Engineer: A tryptophan sits on one strand of the site we are looking at, in a DUF1922 domain-containing protein from Methanomicrobiaceae. The binder is a nanobody.

The target is: MYRVIRCPGCQTFTYVDPYQHWKLCHICGEVIDASRAPVYLEVLNHRDADDLICRLESFLNDVGREDLDEDEKSKLRSEYTRWVRSRMT

The starting design is: QVQLVESGGGLVQAGGSLRLSCAASGYTFRIVIMGWFRQAPGKEREGVAAMSLLNGKTLYADSVKGRFTISRDKGKNTVYLQMDSLKPEDTATYYCAAQTEILGNLEETHWGQGTQVTVSS

Structure prediction before any mutation:
Amino acid sequence: MYRVIRCPGCQTFTYVDPYQHWKLCHICGEVIDASRAPVYLEVLNHRDADDLICRLESFLNDVGREDLDEDEKSKLRSEYTRWVRSRMT
Amino acid sequence: QVQLVESGGGLVQAGGSLRLSCAASGYTFRIVIMGWFRQAPGKEREGVAAMSLLNGKTLYADSVKGRFTISRDKGKNTVYLQMDSLKPEDTATYYCAAQTEILGNLEETHWGQGTQVTVSS
Repeated sequence: MYRVIRCPGCQTFTYVDPYQHWKLCHICGEVIDASRAPVYLEVLNHRDADDLICRLESFLNDVGREDLDEDEKSKLRSEYTRWVRSRMT
Repeated sequence: QVQLVESGGGLVQAGGSLRLSCAASGYTFRIVIMGWFRQAPGKEREGVAAMSLLNGKTLYADSVKGRFTISRDKGKNTVYLQMDSLKPEDTATYYCAAQTEILGNLEETHWGQGTQVTVSS
């Protein structure tokens, strides 16, 4: 599973693949410990990660917010899981 | 094929120091991060220290901050880990690791064979 995370230095969204141990932040240049970064969402592939990041950034920018709340994060994770199941059937 | 050769491990008394080195060769794409992981028997592998070879920024595990220092040779893909004030809990196999970059895409982490560090009480 790919893991969507936030950079601890600048809070930009990024992702790491299943085997990646470090991530170099493309915005601020921080070295991120991928094994300890809080997971925002797990996704099947990098295309899903790119699409979700784009949608998250667009939404947060449009509403002038820095992050989702915990209920919104939980809903996002559930919606992704349902969407994945609908493709597999 | 990236090859990483670690050296400098050994047995040392608590409070002592060791310096690990790691030299990278055989890479076709630039190495962007080098650093160290460690694994003690029965424990999961954990990150110790890392350095961006692009901008020099570093990352340390909380357990080693102030005691361990990562550094590099200018113009070479060689990194060092200076380990001071060693404790018995630092006993582990230390693995050098390197991450390459291709056209902005992430590559897998490449691993060395590991070098043993044993800190006696």

Analyst: That is the target's Trp22, numbering each chain sequentially, with no antibody scheme for the nanobody. All structures and binding outcomes here are computed predictions, not measurements.

Engineer: What happens to binding when the nanobody carries Leu103Lys, in CDR3?

Analyst: Binding probably improves, and this mutant becomes the working design. The starting design cannot be placed reliably on the target, and Lys103 makes no lasting contact, so contacts don't explain the gain.

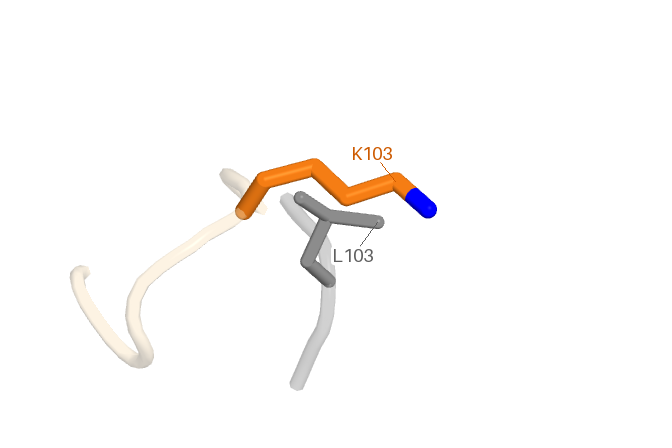
Leu103Lys, with the old binder overlaid on the new pose, the old side chain gray and the new orange; target residues, blue in close-ups, are too distant to appear. In every panel, a dashed line is a polar contact in that particular model; the text follows the consensus of the predictions, so the two can differ.

Engineer: Does Leu59Ile+Glu107Asn gain or lose affinity against that working design?

Analyst: It is predicted to lose affinity and is dropped. Leu59 in CDR2 rests against the target's Val31 and Asp33, while Glu107 in CDR3 hydrogen-bonds to the target's Gln20. The mutant has no dependable placement, and either change could be responsible.

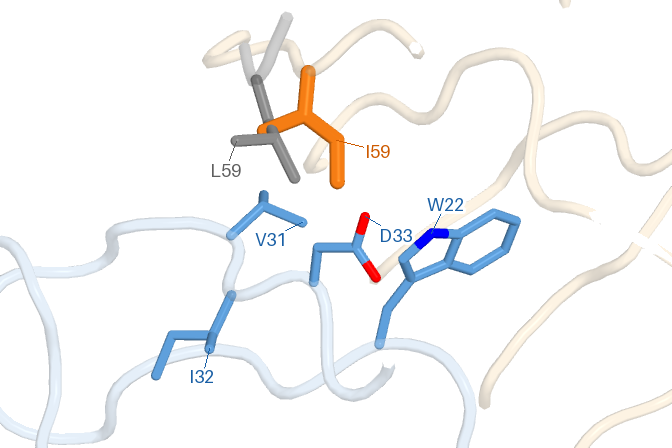
Leu59Ile, with target Trp22, Val31, Ile32 and Asp33.

Engineer: How does Ala50Tyr, in CDR2, fare?

Analyst: It fares worse in the predictions, so alanine stays. Its methyl group lies against the target's Trp22, and with tyrosine no clear binding arrangement emerges. Presumably there is too little room for another ring.

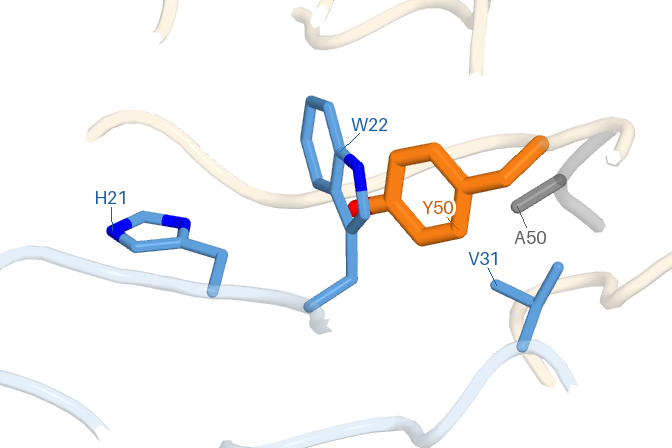
Ala50Tyr, with target His21, Trp22 and Val31.

Engineer: What happens if Lys103Glu reverses the charge at 103?

Analyst: Binding probably stays level, and the working design keeps lysine. Neither residue holds a contact with the target. Since opposite charges do about equally well, the earlier gain may come from replacing a greasy leucine with something polar.

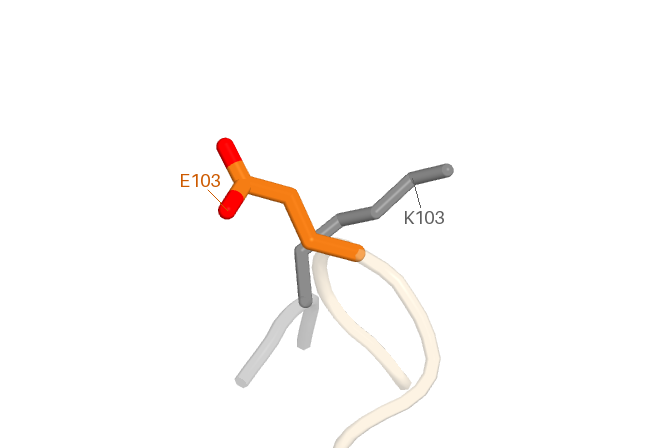
Lys103Glu, with no target residue near enough to draw.

Engineer: Does Gln99Asn, in CDR3, gain or lose affinity?

Analyst: It gains a great deal of predicted affinity and joins the working design. Both amides hydrogen-bond to the backbone of the target's Trp22, but the shorter asparagine gives up packing against that residue. Elsewhere, binder Ile33 trades target Val31 for Lys23, binder Asn105 gains a hydrogen bond to target His26, and binder Leu106 meets target His46, while binder Trp111 leaves target His21. The shorter link may let the loop settle more favorably.

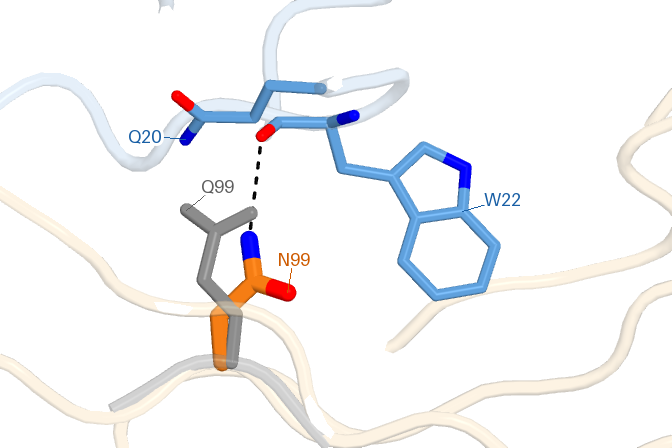
Gln99Asn, with the old binder overlaid on the new pose, beside target Gln20 and Trp22.

Engineer: How does Glu107Gln compare with that design?

Analyst: It is predicted to fare worse, so glutamate stays. Glu107 now hydrogen-bonds to the target's Gln20 and Leu24 backbone and lies along its Lys23. Glutamine keeps the Lys23 and Leu24 contacts but loses Gln20. A new hydrogen bond from binder Asn105 to Lys23 apparently does not compensate.

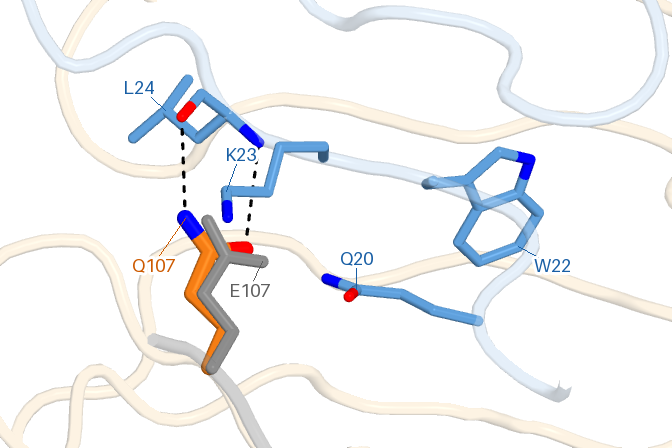
Glu107Gln, with target Gln20, Trp22, Lys23 and Leu24.

Engineer: What does Ala50Leu do to binding?

Analyst: Binding probably deteriorates sharply, and the change is discarded. Where alanine fits against the target's Trp22, leucine leaves the nanobody without a reliable position. With both an aromatic and an aliphatic replacement losing, size is the likely problem.

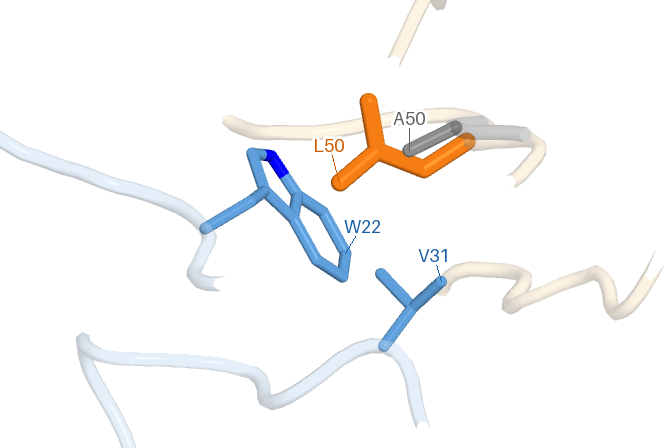
Ala50Leu, with target Trp22 and Val31.

Engineer: Is affinity gained or lost with Leu106Pro, in CDR3?

Analyst: Predicted affinity falls steeply, so leucine stays. Leu106 leans on the target's helical His46, whereas proline finds no stable partner. Neighboring Asn105 also loses its packing with target Tyr15 and its hydrogen bonds to target Lys23 and His26. Proline restricts the backbone, which may distort this stretch of loop.

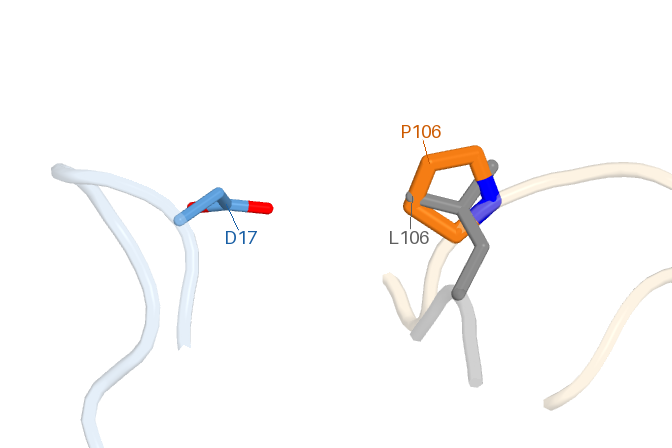
Leu106Pro, with the old binder overlaid on the new pose, beside target Asp17.

Engineer: How does Lys57Val, in CDR2, fare?

Analyst: Far worse, by prediction, and it is not kept. Lys57 lies against the target's Glu30, forms a salt bridge with it and hydrogen-bonds to the backbone of target Cys28. Valine, short and uncharged, can make neither polar link and only grazes target Gly29 and Val31. Binder Ala97 also loses target Trp22, although binder Asn105 gains packing against target Thr14.

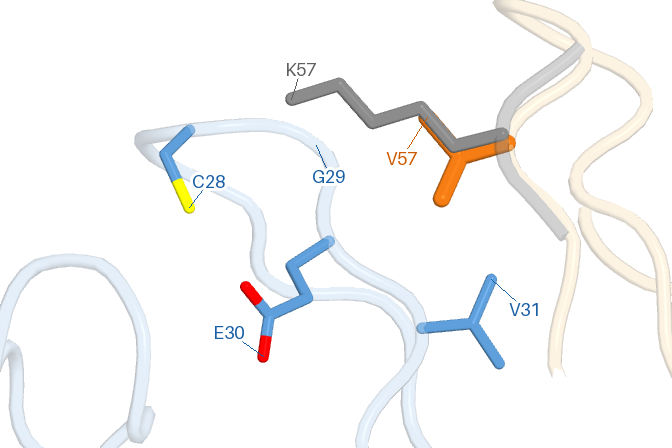
Lys57Val, with target Cys28, Gly29, Glu30 and Val31.

Engineer: What happens with Val32Thr+Met51Tyr, in CDR1 and CDR2?

Analyst: Binding probably deteriorates greatly, and neither change is kept. Threonine sits against target Leu24 as valine does, and tyrosine loses only methionine's faint touch on target Val31. Further off, binder Lys57 stops packing against target Glu30, and binder Glu107 loses its bond to the Leu24 backbone. The damage looks indirect and cannot be assigned to either change.

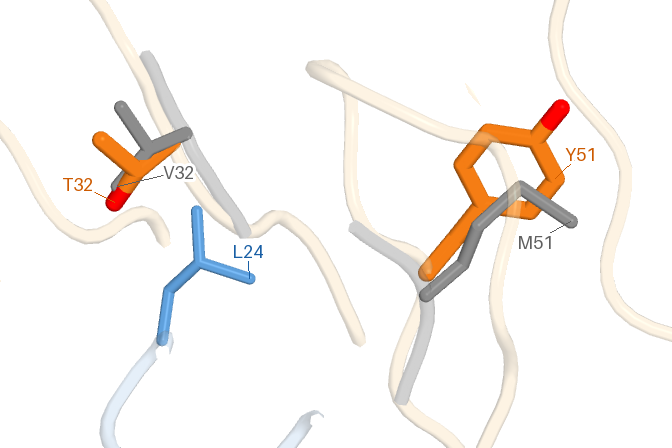
Val32Thr+Met51Tyr, with target Leu24.

Engineer: Does Glu107Asp gain or lose affinity?

Analyst: It is expected to lose affinity, so glutamate remains. Aspartate keeps the hydrogen bond to target Gln20 and forms a salt bridge with target Lys23, but gives up the packing there and the bond to the target's Leu24 backbone. Charge seems insufficient without glutamate's reach.

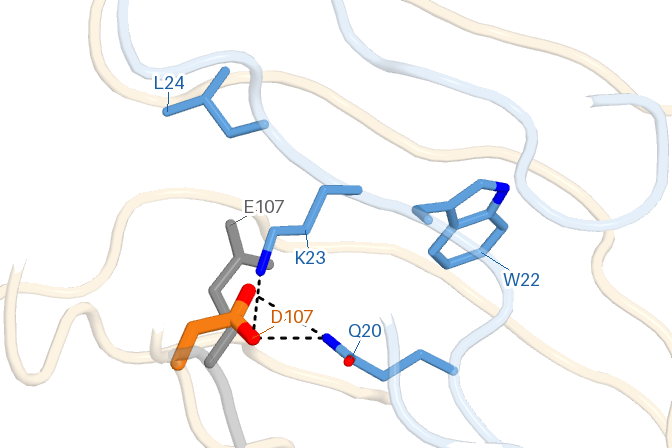
Glu107Asp, with target Gln20, Trp22, Lys23 and Leu24.

Engineer: And how does Glu107Leu fare?

Analyst: Much worse in the predictions, and it is set aside. Leucine's side chain cannot make glutamate's hydrogen bonds and merely brushes target Asp17, Gln20 and Trp22. Binder Trp111 regains target His21, but binder Ile33, Asn99 and Asn105 lose their links to target Lys23, Trp22 and Tyr15, respectively. Glu107 may help hold the surrounding interface in place.

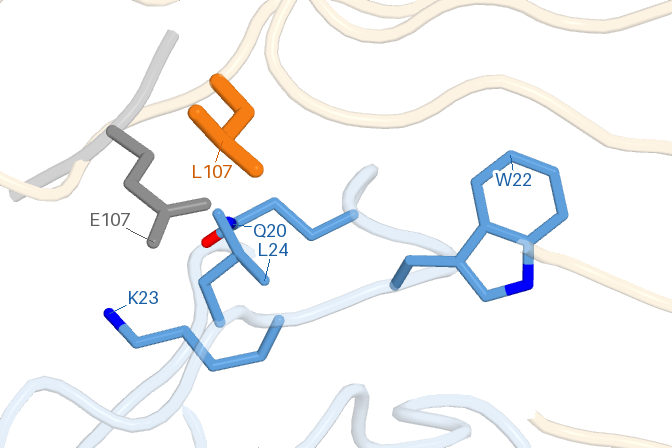
Glu107Leu, with target Gln20, Trp22, Lys23 and Leu24.

Engineer: What happens to binding with Leu59Tyr+Lys103Phe?

Analyst: It probably deteriorates severely, leaving the working design unchanged. Leu59 covers target Val31 and Asp33, and Lys103 now just reaches target His46, but the mutant has no trustworthy docking position. Crowding at 59 or renewed greasiness at 103 could explain it, and this pair doesn't separate them.

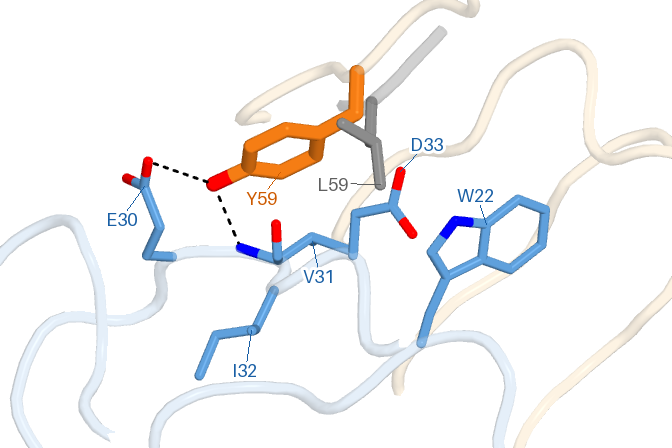
Leu59Tyr, with target Trp22, Glu30, Val31, Ile32 and Asp33.

Engineer: Does Asn105Thr, in CDR3, gain or lose affinity?

Analyst: Neither; predicted affinity is roughly conserved, and the change is not adopted. Asn105 hydrogen-bonds to target Thr14 and His26 and nestles against Tyr15 and His26, while its backbone bonds to target Lys23. Threonine keeps that backbone bond and the His26 packing and hydrogen-bonds to Tyr15 instead, apparently an even trade.

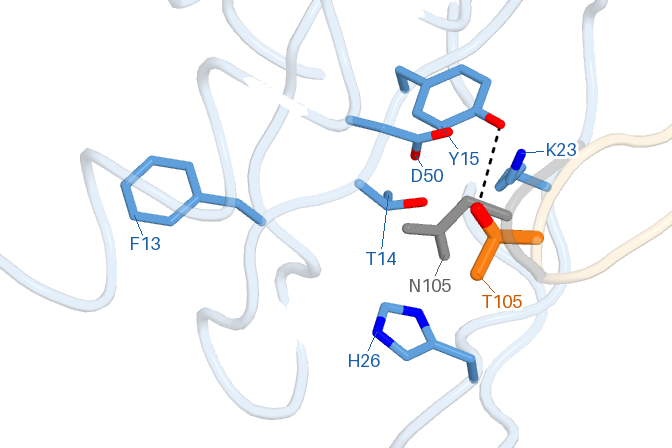
Asn105Thr, with target Thr14, Tyr15, Lys23 and His26.

Engineer: How does Asn55Asp, in CDR2, fare?

Analyst: About equally, as modelled, so asparagine stays. Its amide hydrogen-bonds to the backbone of target Gly29, while aspartate, lacking a side-chain donor, only skims that residue. The bond seems to contribute little.

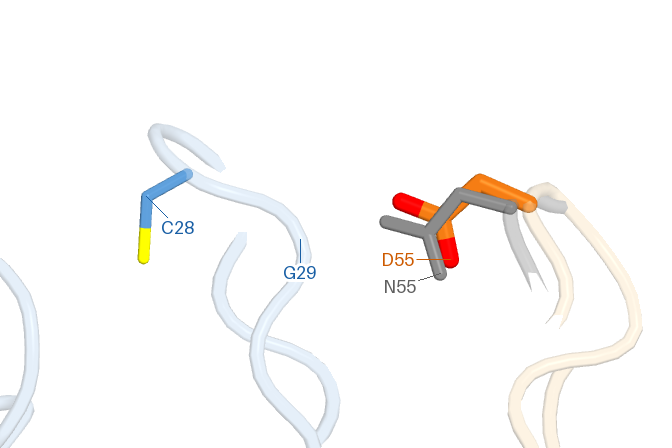
Asn55Asp, with target Cys28 and Gly29.

Engineer: What does Leu106Asn do to binding?

Analyst: Binding probably deteriorates, and leucine is retained. Asparagine lies against target Tyr15 instead of His46, and binder Ile33 regains target Val31. Together with the proline result, this suggests that a hydrophobic side chain reaching His46 is useful.

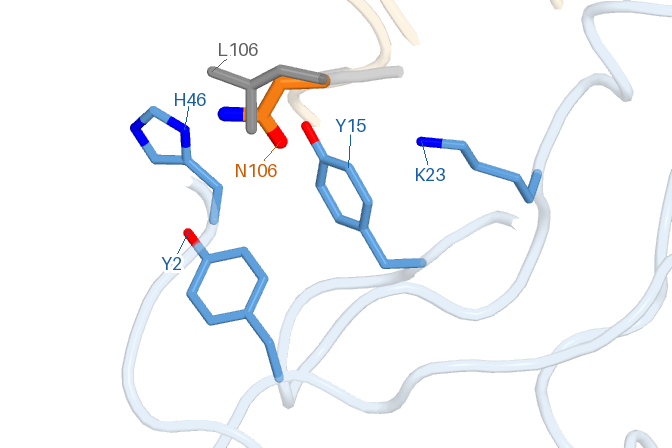
Leu106Asn, with target Tyr2, Tyr15, Lys23 and His46.

Engineer: Does Lys103Leu+Glu107Asn gain or lose affinity?

Analyst: It loses a great deal of predicted affinity and is dropped. Lys103 has only a glancing contact with target His46, whereas Glu107 engages target Gln20, Lys23 and Leu24. The mutant cannot be placed with confidence. Both changes are suspect, since one undoes an earlier gain and the other removes a sensitive glutamate.

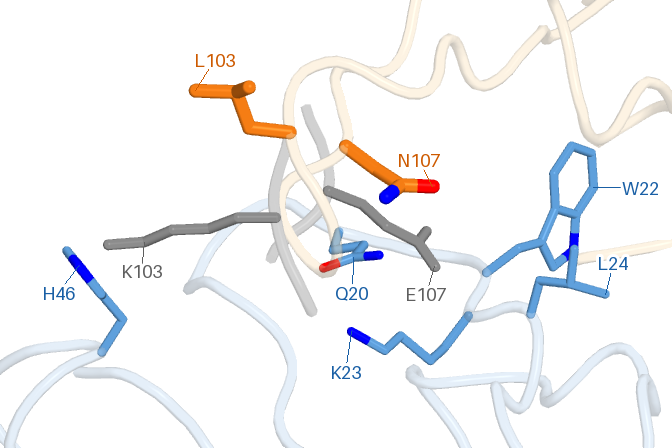
Lys103Leu+Glu107Asn, with target Gln20, Trp22, Lys23, Leu24 and His46.

Engineer: How does Asn105Gly fare?

Analyst: About equally in the predictions, and the working design stands. Glycine gives up asparagine's contacts with target Thr14, Tyr15 and His26 and scarcely meets Lys23. Meanwhile binder Ile33 picks up target Val31, and binder Leu106 picks up Tyr15. Either these compensate, or asparagine's bonds are worth less than they appear.

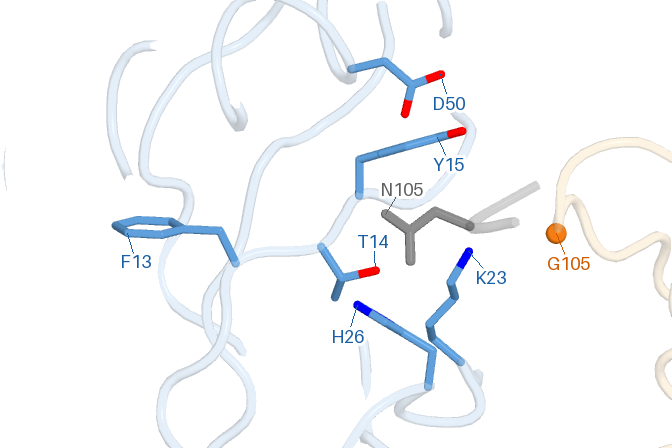
Asn105Gly, with target Thr14, Tyr15, Lys23 and His26.

Engineer: What happens with Ser52Ala+Asn105Asp, in CDR2 and CDR3?

Analyst: Binding probably improves, and both changes enter the working design. Ala52, like serine, only brushes target Leu24, Gly29 and Val31. Asp105 keeps asparagine's hydrogen bonds and its packing against target Tyr15, loses the packing against target His26, and adds a salt bridge to target Lys23. Binder Leu106 gains Tyr15, while binder Leu54 loses Leu24. The salt bridge is a plausible cause, but neither change appears alone, so the credit belongs to the pair.

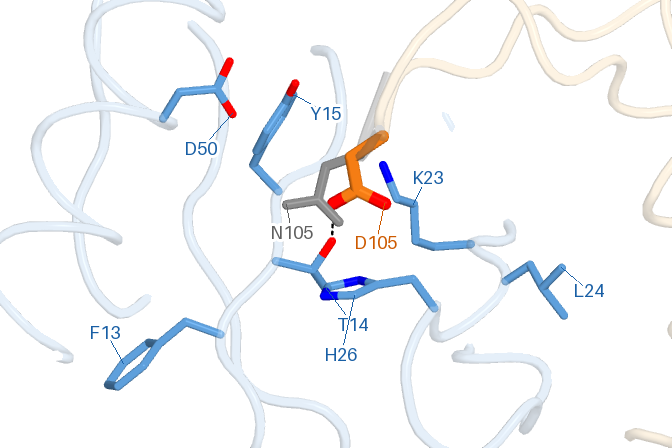
Asn105Asp, with target Thr14, Tyr15, Lys23 and His26.

Engineer: Which design comes out best overall?

Analyst: The one carrying Ser52Ala+Gln99Asn+Leu103Lys+Asn105Asp. It is predicted to bind far better than the starting design, with a confidently modelled interface.

Its sequence is: QVQLVESGGGLVQAGGSLRLSCAASGYTFRIVIMGWFRQAPGKEREGVAAMALLNGKTLYADSVKGRFTISRDKGKNTVYLQMDSLKPEDTATYYCAANTEIKGDLEETHWGQGTQVTVSS

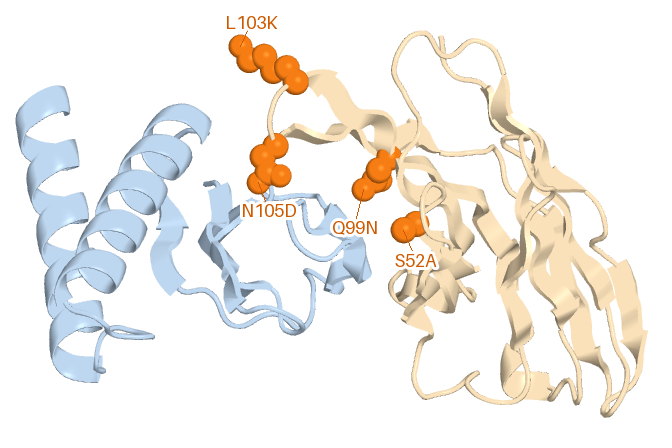
The whole final complex, with the target pale blue, the binder pale orange and side chains that differ from the start as orange spheres.

Engineer: So what does this target want from a binder?

Analyst: The predictions favor a close hydrophobic fit around the target's Trp22, supplied by the binder's Ile33, framework Phe37, Ala50 and Ala97. Position 50 should stay small, and at 99 asparagine is strongly preferred to glutamine for bonding to the tryptophan's backbone.

Around that core, they favor long charged side chains on the binder: Lys57 for the target's Glu30 and Cys28 backbone, and Glu107 for its Gln20, Lys23 and Leu24 backbone. Leucine at 106 suits target Tyr15 and His46. Binder Val32 covers target Leu24, binder Leu59 covers target Val31 and Asp33, and framework Asp62 pairs with target Arg36, though their individual worth is untested.

There is more freedom elsewhere on the binder. Position 103 accepts lysine or glutamate, 55 accepts aspartate, and 105 tolerates several small residues, with aspartate favored when paired with Ala52. The predictions argue against bulk at 50, a short hydrophobic residue at 57, leucine at 103, proline or asparagine at 106, and shortening or neutralizing Glu107.